# Editing a minibinder against a fission yeast peptidyl-tRNA hydrolase

The target is probable peptidyl-tRNA hydrolase 2 from Schizosaccharomyces pombe: MKVPFVNFMISSFPAAVLVGAVVGFMIGRKYSVADASRGYSSKNANKASNPEKESPVSVSNDEDSESETELLDMLKGNSSLAALALAEGQTKMVLVVRTDLGMTKGKIAAQCAHAALACYKIASAVDPDLVRIWENAGQAKITLQAQTEETLELLQAQAMSLGLCARVIHDAGRTQIASGSATVLGIGPGPVSVINEVTGSLKLF

The starting binder has 73 residues: SEENEKERMEIYQRLEAEVTGIVFDFLEEFFGNPGMSDEEEKELFQNFLKQVLEAYYDYAKELQEFMEKVKKQ

Predicted starting complex, target first:
């Protein structure tokens, strides 16, 4: 029934992109209308505790706060990293460079930029609180090295299994290396402790 | 080793098919049940995320075992 269409989608759209699209859709659906208006109203009610005096009207805002709490609970399944990042206070993004391909320094720099942007786009849709924590702390980026495509694939899978964003950049075949080669893997942003479980044994670039 | 590369690709293709199936099963449940409560949507989405994370964990273990096997060749 849908099997031929699913097979077409598999060949055309990598599974990680599909997962990101679903997560972004679910988050965007909740944030685009109700959360923007309720968040503004609810945050004002929560901040009223600063004045020392409260009116009975602040009780009426609890309904909007409950809806926002339910949305946040739905996101906690994929946003536990944001809570850990806040508690630990240390975050980073890692860019793992293939050093066996003979890429020039300029090519490496461009591929790392592609990886950072790819991670940022997906992570901003999937876990905006985590991205905000990392941005406010200075957007730390660490470059590491690896020797094989298989290593990048393993690291990507390990990162994904921990809920981290992980994006592999492939060369478009307009350079000196083979077309479609995996060149750089971006991981994160995320808590340093979680990212180190994946990449802590790798050497700096 | 063309045989090793073929086996590695088969491991990857199984992951891709599994995760794609998880995505489409979610979409069918979500859009096929428009009267779903907020609690039911939350549970459906949490199950989706759990299945995806488990699929990638199993793939990482399988790939690691494969890479160790190749080293012994």
């Amino acid at each position: 029934m849908k099997v031929p269409f699913v097979n077409f989608m598999i060949s055309s759209f990598p599974a990680a992109v599909l997962v990101g699209a679903v997560v972004g859709f679910m988050i965007g659906r909740k944030y685009s209308v109700a959360d923007a208006s309720r968040g503004y109203s609810s945050k004002n009610a929560n901040k009223a505790s600063n004045p020392e005096k409260e009116s009975p009207v602040s009780v009426s805002n609890d309904e909007d706060s409950e809806s926002e709490t339910e949305l946040l609970d739905m996101l906690k399944g994929n946003s536990s990293l944001a809570a850990l990042a806040l508690a630990e206070g240390q975050t980073k993004m890692v860019l793992v460079v293939r050093t066996d391909l003979g890429m020039t320094k300029g090519k490496i720099a461009a591929q790392c930029a592609h990886a950072a942007l790819a991670c940022y786009k997906i992570a901003s849709a999937v876990d905006p609180d985590l991205v905000r924590i990392w941005e406010n702390a200075g957007q730390a980026k660490i470059t590491l090295q690896a020797q094989t495509e298989e290593t990048l694939e393993l690291l990507q899978a390990q990162a994904m299994s921990l809920g981290l964003c992980a994006r592999v950049i492939h060369d478009a075949g307009r350079t000196q290396i083979a077309s479609g080669s995996a060149t750089v893997l971006g991981i994160g942003p995320g808590p340093v402790s979680v990212i180190n479980e994946v990449t802590g044994s790798l050497k700096l670039f | 080793s063309e045989e090793n590369e073929k086996e590695r690709m088969e491991i990857y293709q199984r992951l891709e098919a599994e995760v794609t199936g998880i995505v489409f099963d979610f979409l069918e449940e979500f859009f096929g049940n428009p009267g779903m409560s907020d609690e039911e949507e939350k549970e459906l989405f949490q199950n989706f995320l759990k299945q995806v994370l488990e699929a990638y964990y199993d793939y990482a273990k399988e790939l690691q075992e494969f890479m160790e096997k190749v080293k012994k060749q």

The binder's two helices lie across a largely hydrophobic stretch of the target, from Ala15 to Met26, followed by Arg29 and Lys30. They also meet a target helix running from acidic Glu149, Glu150 and Glu153 to Ala157, Met160 and Ser161. Structures and binding changes alike are computed here, not measured in a lab.

Each variant is compared with the parent sequence, the best design so far.

## 1. p.Leu53Arg/p.Tyr56Trp

Problem: Does p.Leu53Arg/p.Tyr56Trp retain, exceed or fall short of the starting design's predicted binding?

Solution: It exceeds it, and both edits carry forward. Arg53 keeps leucine's contact with target Ser161 and also reaches Asn78 and Gly163. Trp56, like tyrosine, rests on target Ala157, Met160 and Ser161. This variant alone cannot apportion the credit.

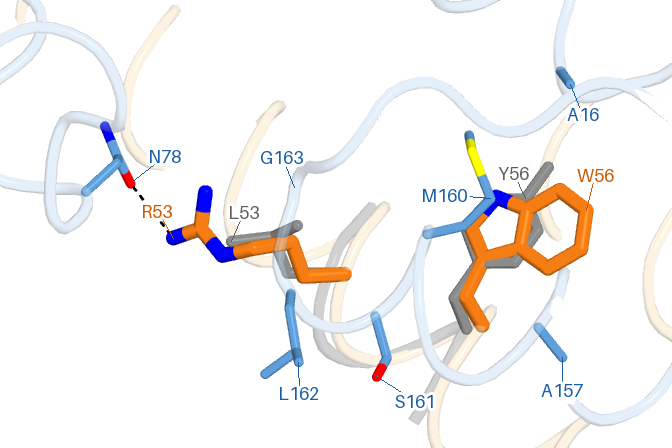
Edits p.Leu53Arg/p.Tyr56Trp, with old side chains gray, new ones orange, and target residues including Asn78, Met160 and Ser161 blue. These views use one predicted model apiece and draw its polar contacts as dashes; the discussion ignores those that don't recur across predictions.

## 2. p.Trp56Tyr

Problem: Is p.Trp56Tyr predicted to bind less well than the parent sequence?

Solution: No, about as well, so Trp56 stays. Tyrosine covers the same patch and hydrogen-bonds to the backbone of target Ala16. This suggests that the earlier gain comes mainly from replacing binder Leu53.

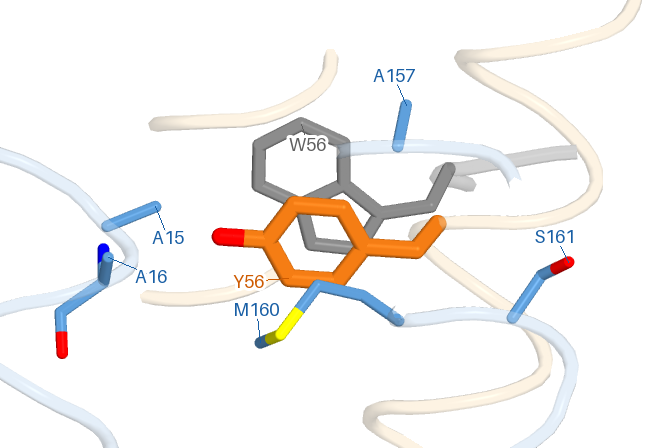
Edit p.Trp56Tyr beside target Ala16, Ala157, Met160 and Ser161.

## 3. p.Phe26Gln

Problem: If we introduce p.Phe26Gln, should we expect the binder to improve?

Solution: Yes, improvement is expected, and Gln26 joins the parent sequence. Phenylalanine touches target Val22 and Met26, while glutamine keeps only Met26. Elsewhere, binder Trp56 gains target Ala15 as binder Glu16 loses it. A slimmer, more flexible side chain may let the helices settle better.

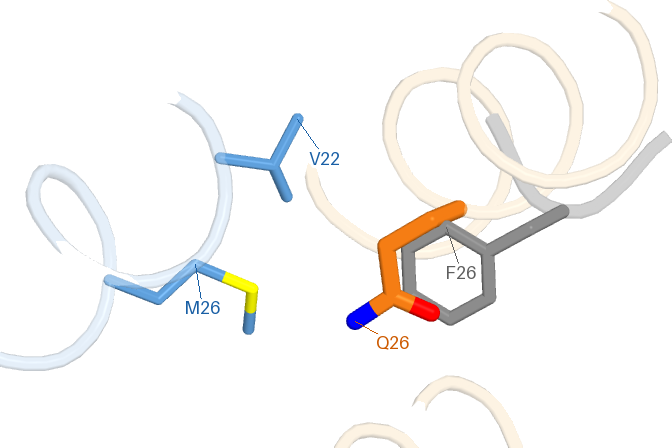
Edit p.Phe26Gln with target Val22 and Met26.

## 4. p.Val19Ile

Problem: Can you say whether the modelled binder attaches better after p.Val19Ile?

Solution: It attaches about as before, so valine stays. Isoleucine keeps target Ala15 and extends to target Val19, but binder Phe31 loses target Phe25. Gains and losses may cancel.

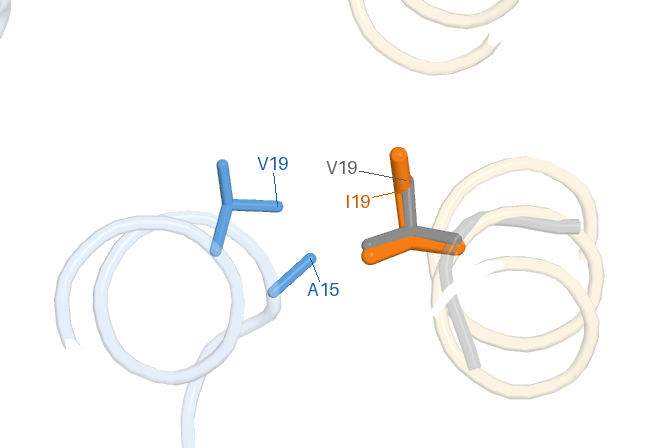
Edit p.Val19Ile with the target's Ala15 and Val19.

## 5. p.Trp56Tyr alongside Gln26

Problem: With binder Gln26 in place, does p.Trp56Tyr retain, exceed or fall short of the parent sequence's predicted binding?

Solution: It falls short and is dropped. Trp56 now links target Ala15 and Ala16 to Ala157, Met160 and Ser161, whereas tyrosine reaches only the latter group. The larger ring's value apparently depends on the surrounding sequence.

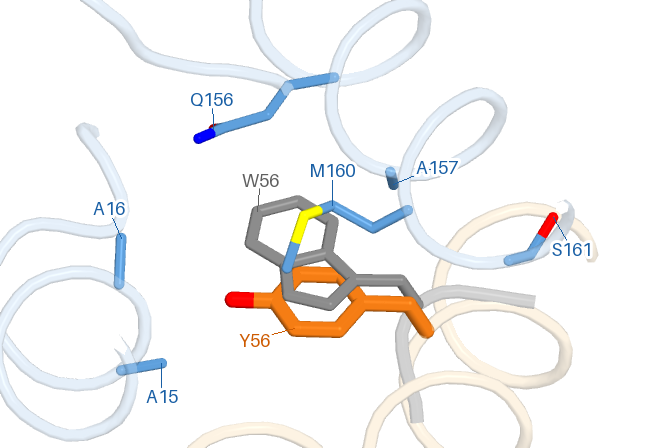
Edit p.Trp56Tyr with target Ala15, Ala16, Ala157 and Met160.

## 6. p.Val19Trp

Problem: Is p.Val19Trp predicted to bind less well than the parent sequence?

Solution: Yes, slightly, so valine remains. Tryptophan reaches beyond target Ala15 to Val6 and Leu18, but the binder shifts and its Glu41 loses a salt bridge to target Arg29. Accommodating the ring may cost more than it returns.

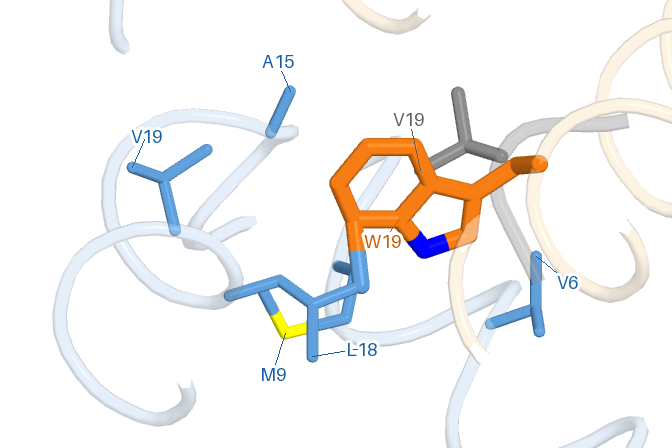
Edit p.Val19Trp near target Val6, Ala15 and Leu18.

## 7. p.Gln26Phe/p.Gln64Arg

Problem: If we introduce p.Gln26Phe/p.Gln64Arg, should we expect improvement?

Solution: No, expect a large decline, and neither edit is kept. Phe26 regains target Val22, while binder Trp56 loses target Ala15. Arg64 only grazes target Leu154, as glutamine does, and Gln158. Undoing the earlier gain at position 26 probably contributes, but the two effects are not separated.

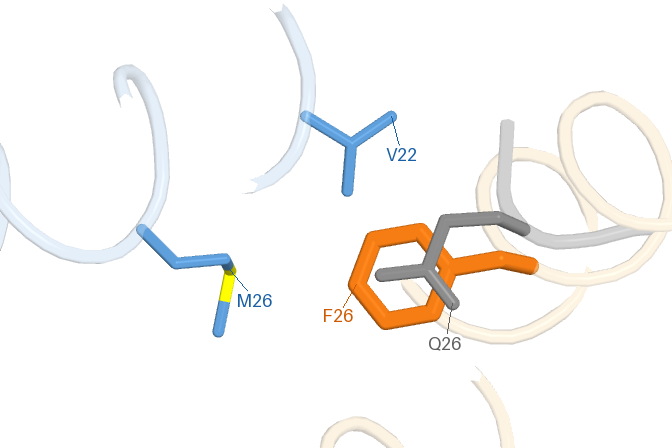
Edit p.Gln26Phe with target Val22 and Met26.

## 8. p.Phe48Met

Problem: Does the modelled binder attach better after p.Phe48Met?

Solution: No, far less well, so Phe48 stays. Its ring lies against target Val19 and Val22. With methionine, the binder cannot be placed reliably. A flexible chain may be a poor substitute for a broad, rigid ring on these small hydrophobic residues.

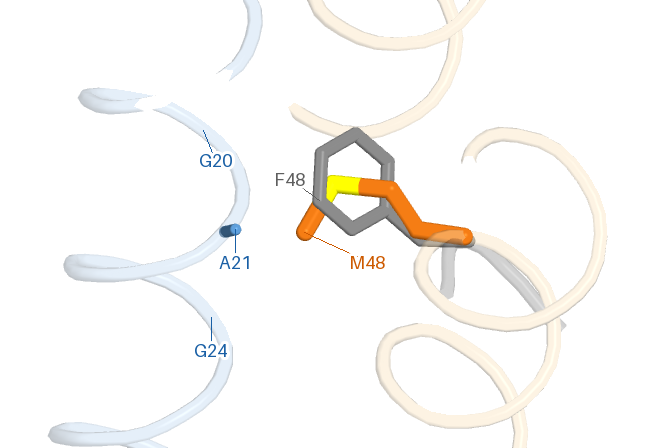
Edit p.Phe48Met near target Gly20, Ala21 and Gly24, with the old binder overlaid on the new pose.

## 9. p.Val19Tyr/p.Phe45Trp

Problem: Does p.Val19Tyr/p.Phe45Trp retain, exceed or fall short of the parent sequence's predicted binding?

Solution: It roughly retains it, and neither edit is adopted. Binder position 19 trades target Ala15 for Met9, Ser12, Phe13 and Ala16. Position 45 trades target Val23 and Met26 for Pro4, Phe5 and Ile27. Because the binder docks differently, this says little about either ring's fit at the original site.

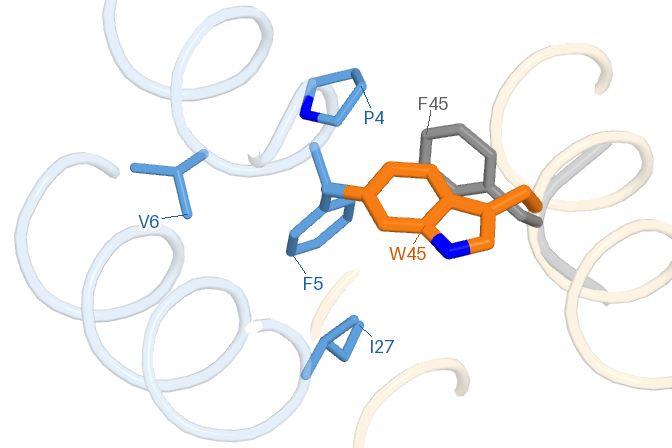
Edit p.Phe45Trp near target Pro4, Phe5 and Ile27, with the old binder overlaid on the new pose.

## 10. p.Arg8Asn

Problem: Is p.Arg8Asn predicted to bind less well than the parent sequence?

Solution: Yes, far less well, so Arg8 stays. Arginine forms salt bridges with target Glu150 and Glu153, and the asparagine variant has no trustworthy placement. A short, neutral amide presumably cannot replace a long, positive side chain at this acidic patch.

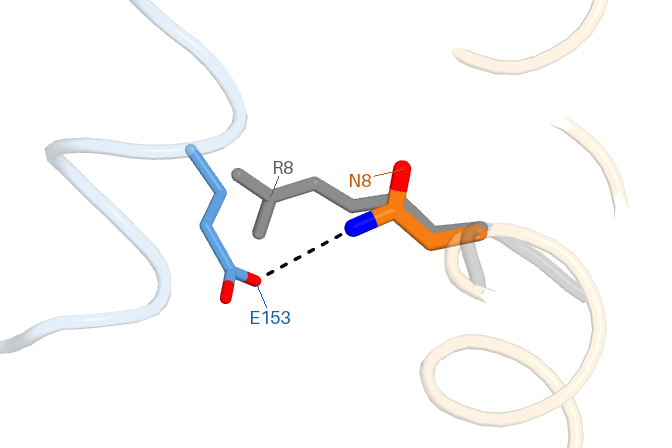
Edit p.Arg8Asn near target Glu153, with the old binder overlaid on the new pose.

## 11. p.Trp56Asn

Problem: If we introduce p.Trp56Asn, should we expect improvement?

Solution: No, expect a steep decline, and the edit is discarded. Tryptophan spans the target's Ala15 and Ala157 regions, while asparagine leaves the docking uncertain. Together with the milder tyrosine results, this suggests a need for a large aromatic surface.

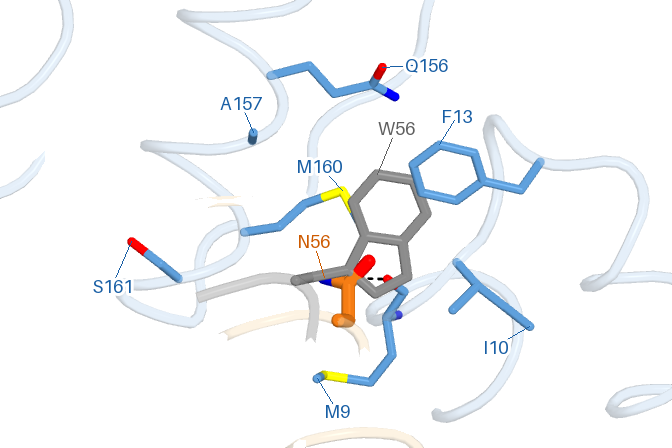
Edit p.Trp56Asn with target Phe13, Ala157, Met160 and Ser161.

## 12. p.Arg53Ala

Problem: Can you say whether the modelled binder attaches better after p.Arg53Ala?

Solution: It does, slightly, and Ala53 enters the parent sequence. Alanine keeps target Ser161 and gives up Gly163 as the binder shifts. Arginine's charge and reach therefore look dispensable. Its earlier benefit may lie in removing leucine, although the contacts do not show why.

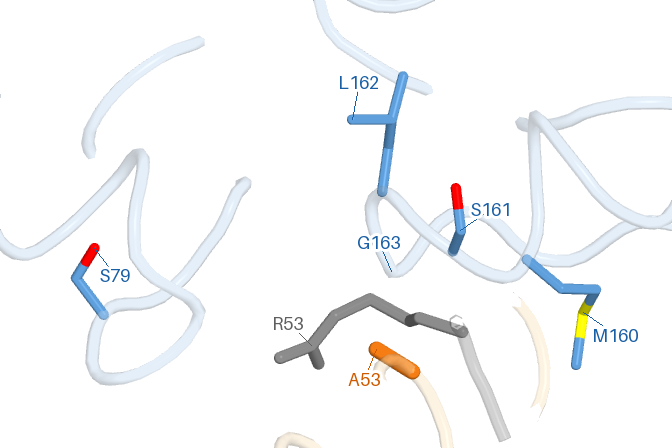
Edit p.Arg53Ala near target Ser161 and Gly163.

## 13. p.Gln64Trp

Problem: Does p.Gln64Trp retain, exceed or fall short of the parent sequence's predicted binding?

Solution: It falls far short, so Gln64 remains. Glutamine merely brushes target Leu154, whereas tryptophan presses against it. The binder moves, bringing its Asn4 and Glu5 to target Lys2. Bulk here may disturb the wider fit despite closer local contact.

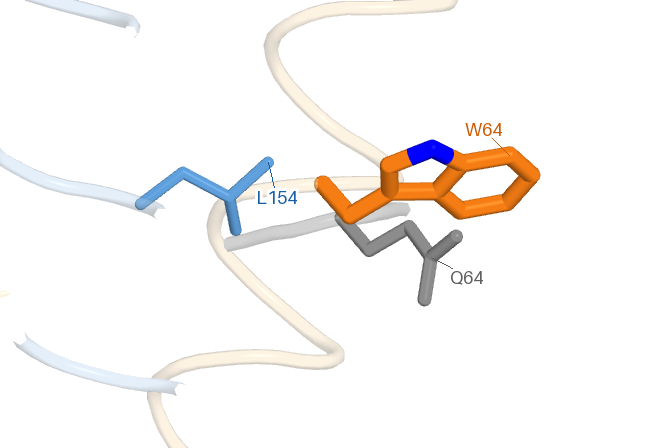
Edit p.Gln64Trp beside target Leu154.

## 14. p.Lys50Leu

Problem: Is p.Lys50Leu predicted to bind less well than the parent sequence?

Solution: Yes, much less well, and Lys50 is kept. Lysine has no consistent partner on the target, yet leucine leaves the binder without a dependable position. The contacts do not explain this.

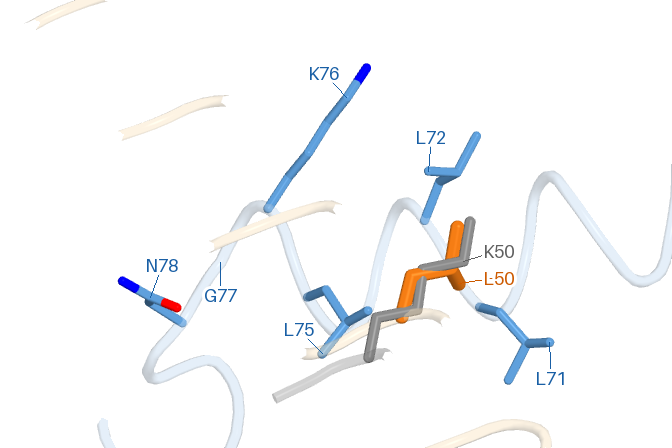
Edit p.Lys50Leu with target Leu71, Leu72 and Leu75.

## 15. p.Glu16Ala/p.Gln46Glu

Problem: If we introduce p.Glu16Ala/p.Gln46Glu, should we expect improvement?

Solution: No, expect no meaningful change, so the parent sequence stands. In a shifted pose, Ala16 settles against target Ile10 and Pro14, which glutamate only skims. Position 46 swaps glancing contact with target Gly77 and Ser79 for an equally light touch on Asn78. Both positions seem tolerant, unless the edits offset each other.

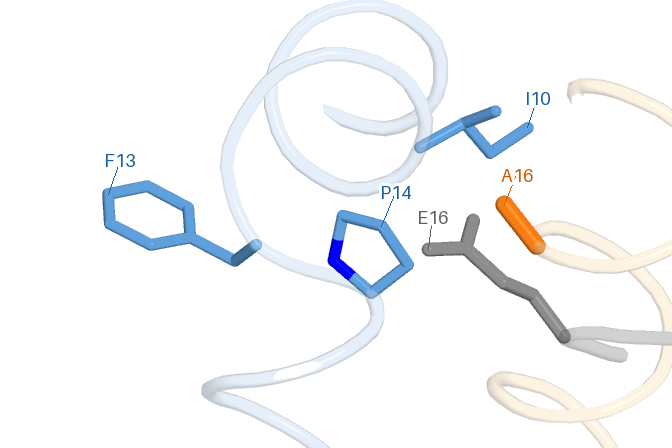
Edit p.Glu16Ala with target Ile10, Phe13 and Pro14.

## 16. p.Met67His

Problem: Does the modelled binder attach better after p.Met67His?

Solution: No, slightly less well, so Met67 stays. Methionine touches target Glu150 and Leu154, while histidine keeps only Glu150. The binder shifts, and its Leu63 also loses target Leu154. A flexible, nonpolar chain probably suits that leucine better.

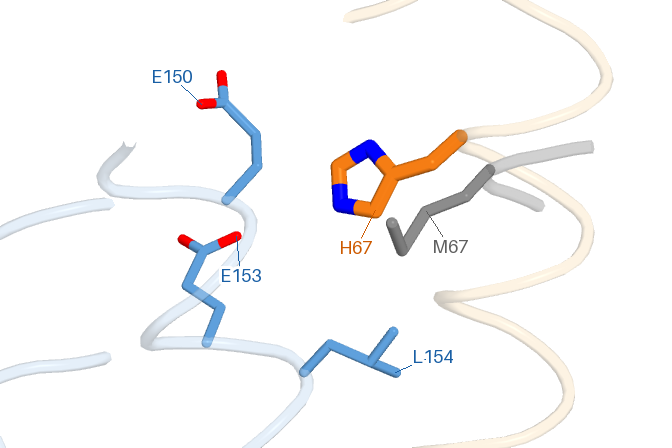
Edit p.Met67His with target Glu150, Glu153 and Leu154.

## What this target wants from a binder

The best design is variant 12, carrying p.Phe26Gln/p.Leu53Ala/p.Tyr56Trp relative to the start: SEENEKERMEIYQRLEAEVTGIVFDQLEEFFGNPGMSDEEEKELFQNFLKQVAEAWYDYAKELQEFMEKVKKQ

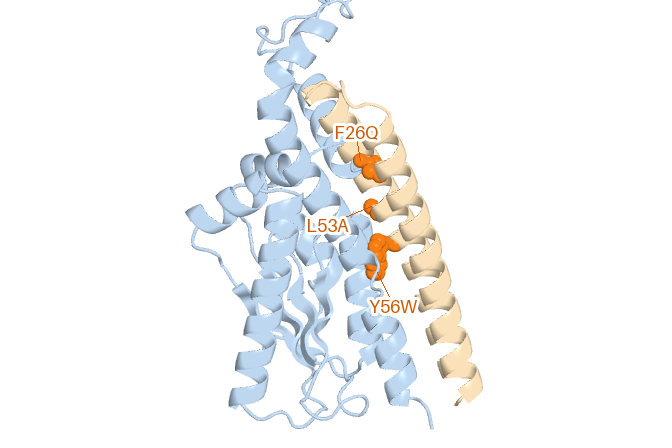
The final complex, with the target pale blue, the binder pale orange and its changed side chains as orange spheres.

This design is predicted to bind far better than the start, with moderate confidence in its modelled interface.

The predictions favor three binder anchors: a long, positive Arg8 at the target's glutamate cluster, an aromatic Phe48 on target Val19 and Val22, and a broad Trp56 over target Ala157, Met160 and Ser161. Tyrosine matches that tryptophan only in an earlier background.

Around these anchors, they favor glutamine over phenylalanine at binder position 26 and, narrowly, small alanine at 53 and nonpolar methionine at 67. Larger side chains at 19 offer no predicted gain over valine. The edits to avoid, by these predictions, are those that strip an anchor of its charge or ring, put a bulky residue at 64, or exchange Lys50 for leucine.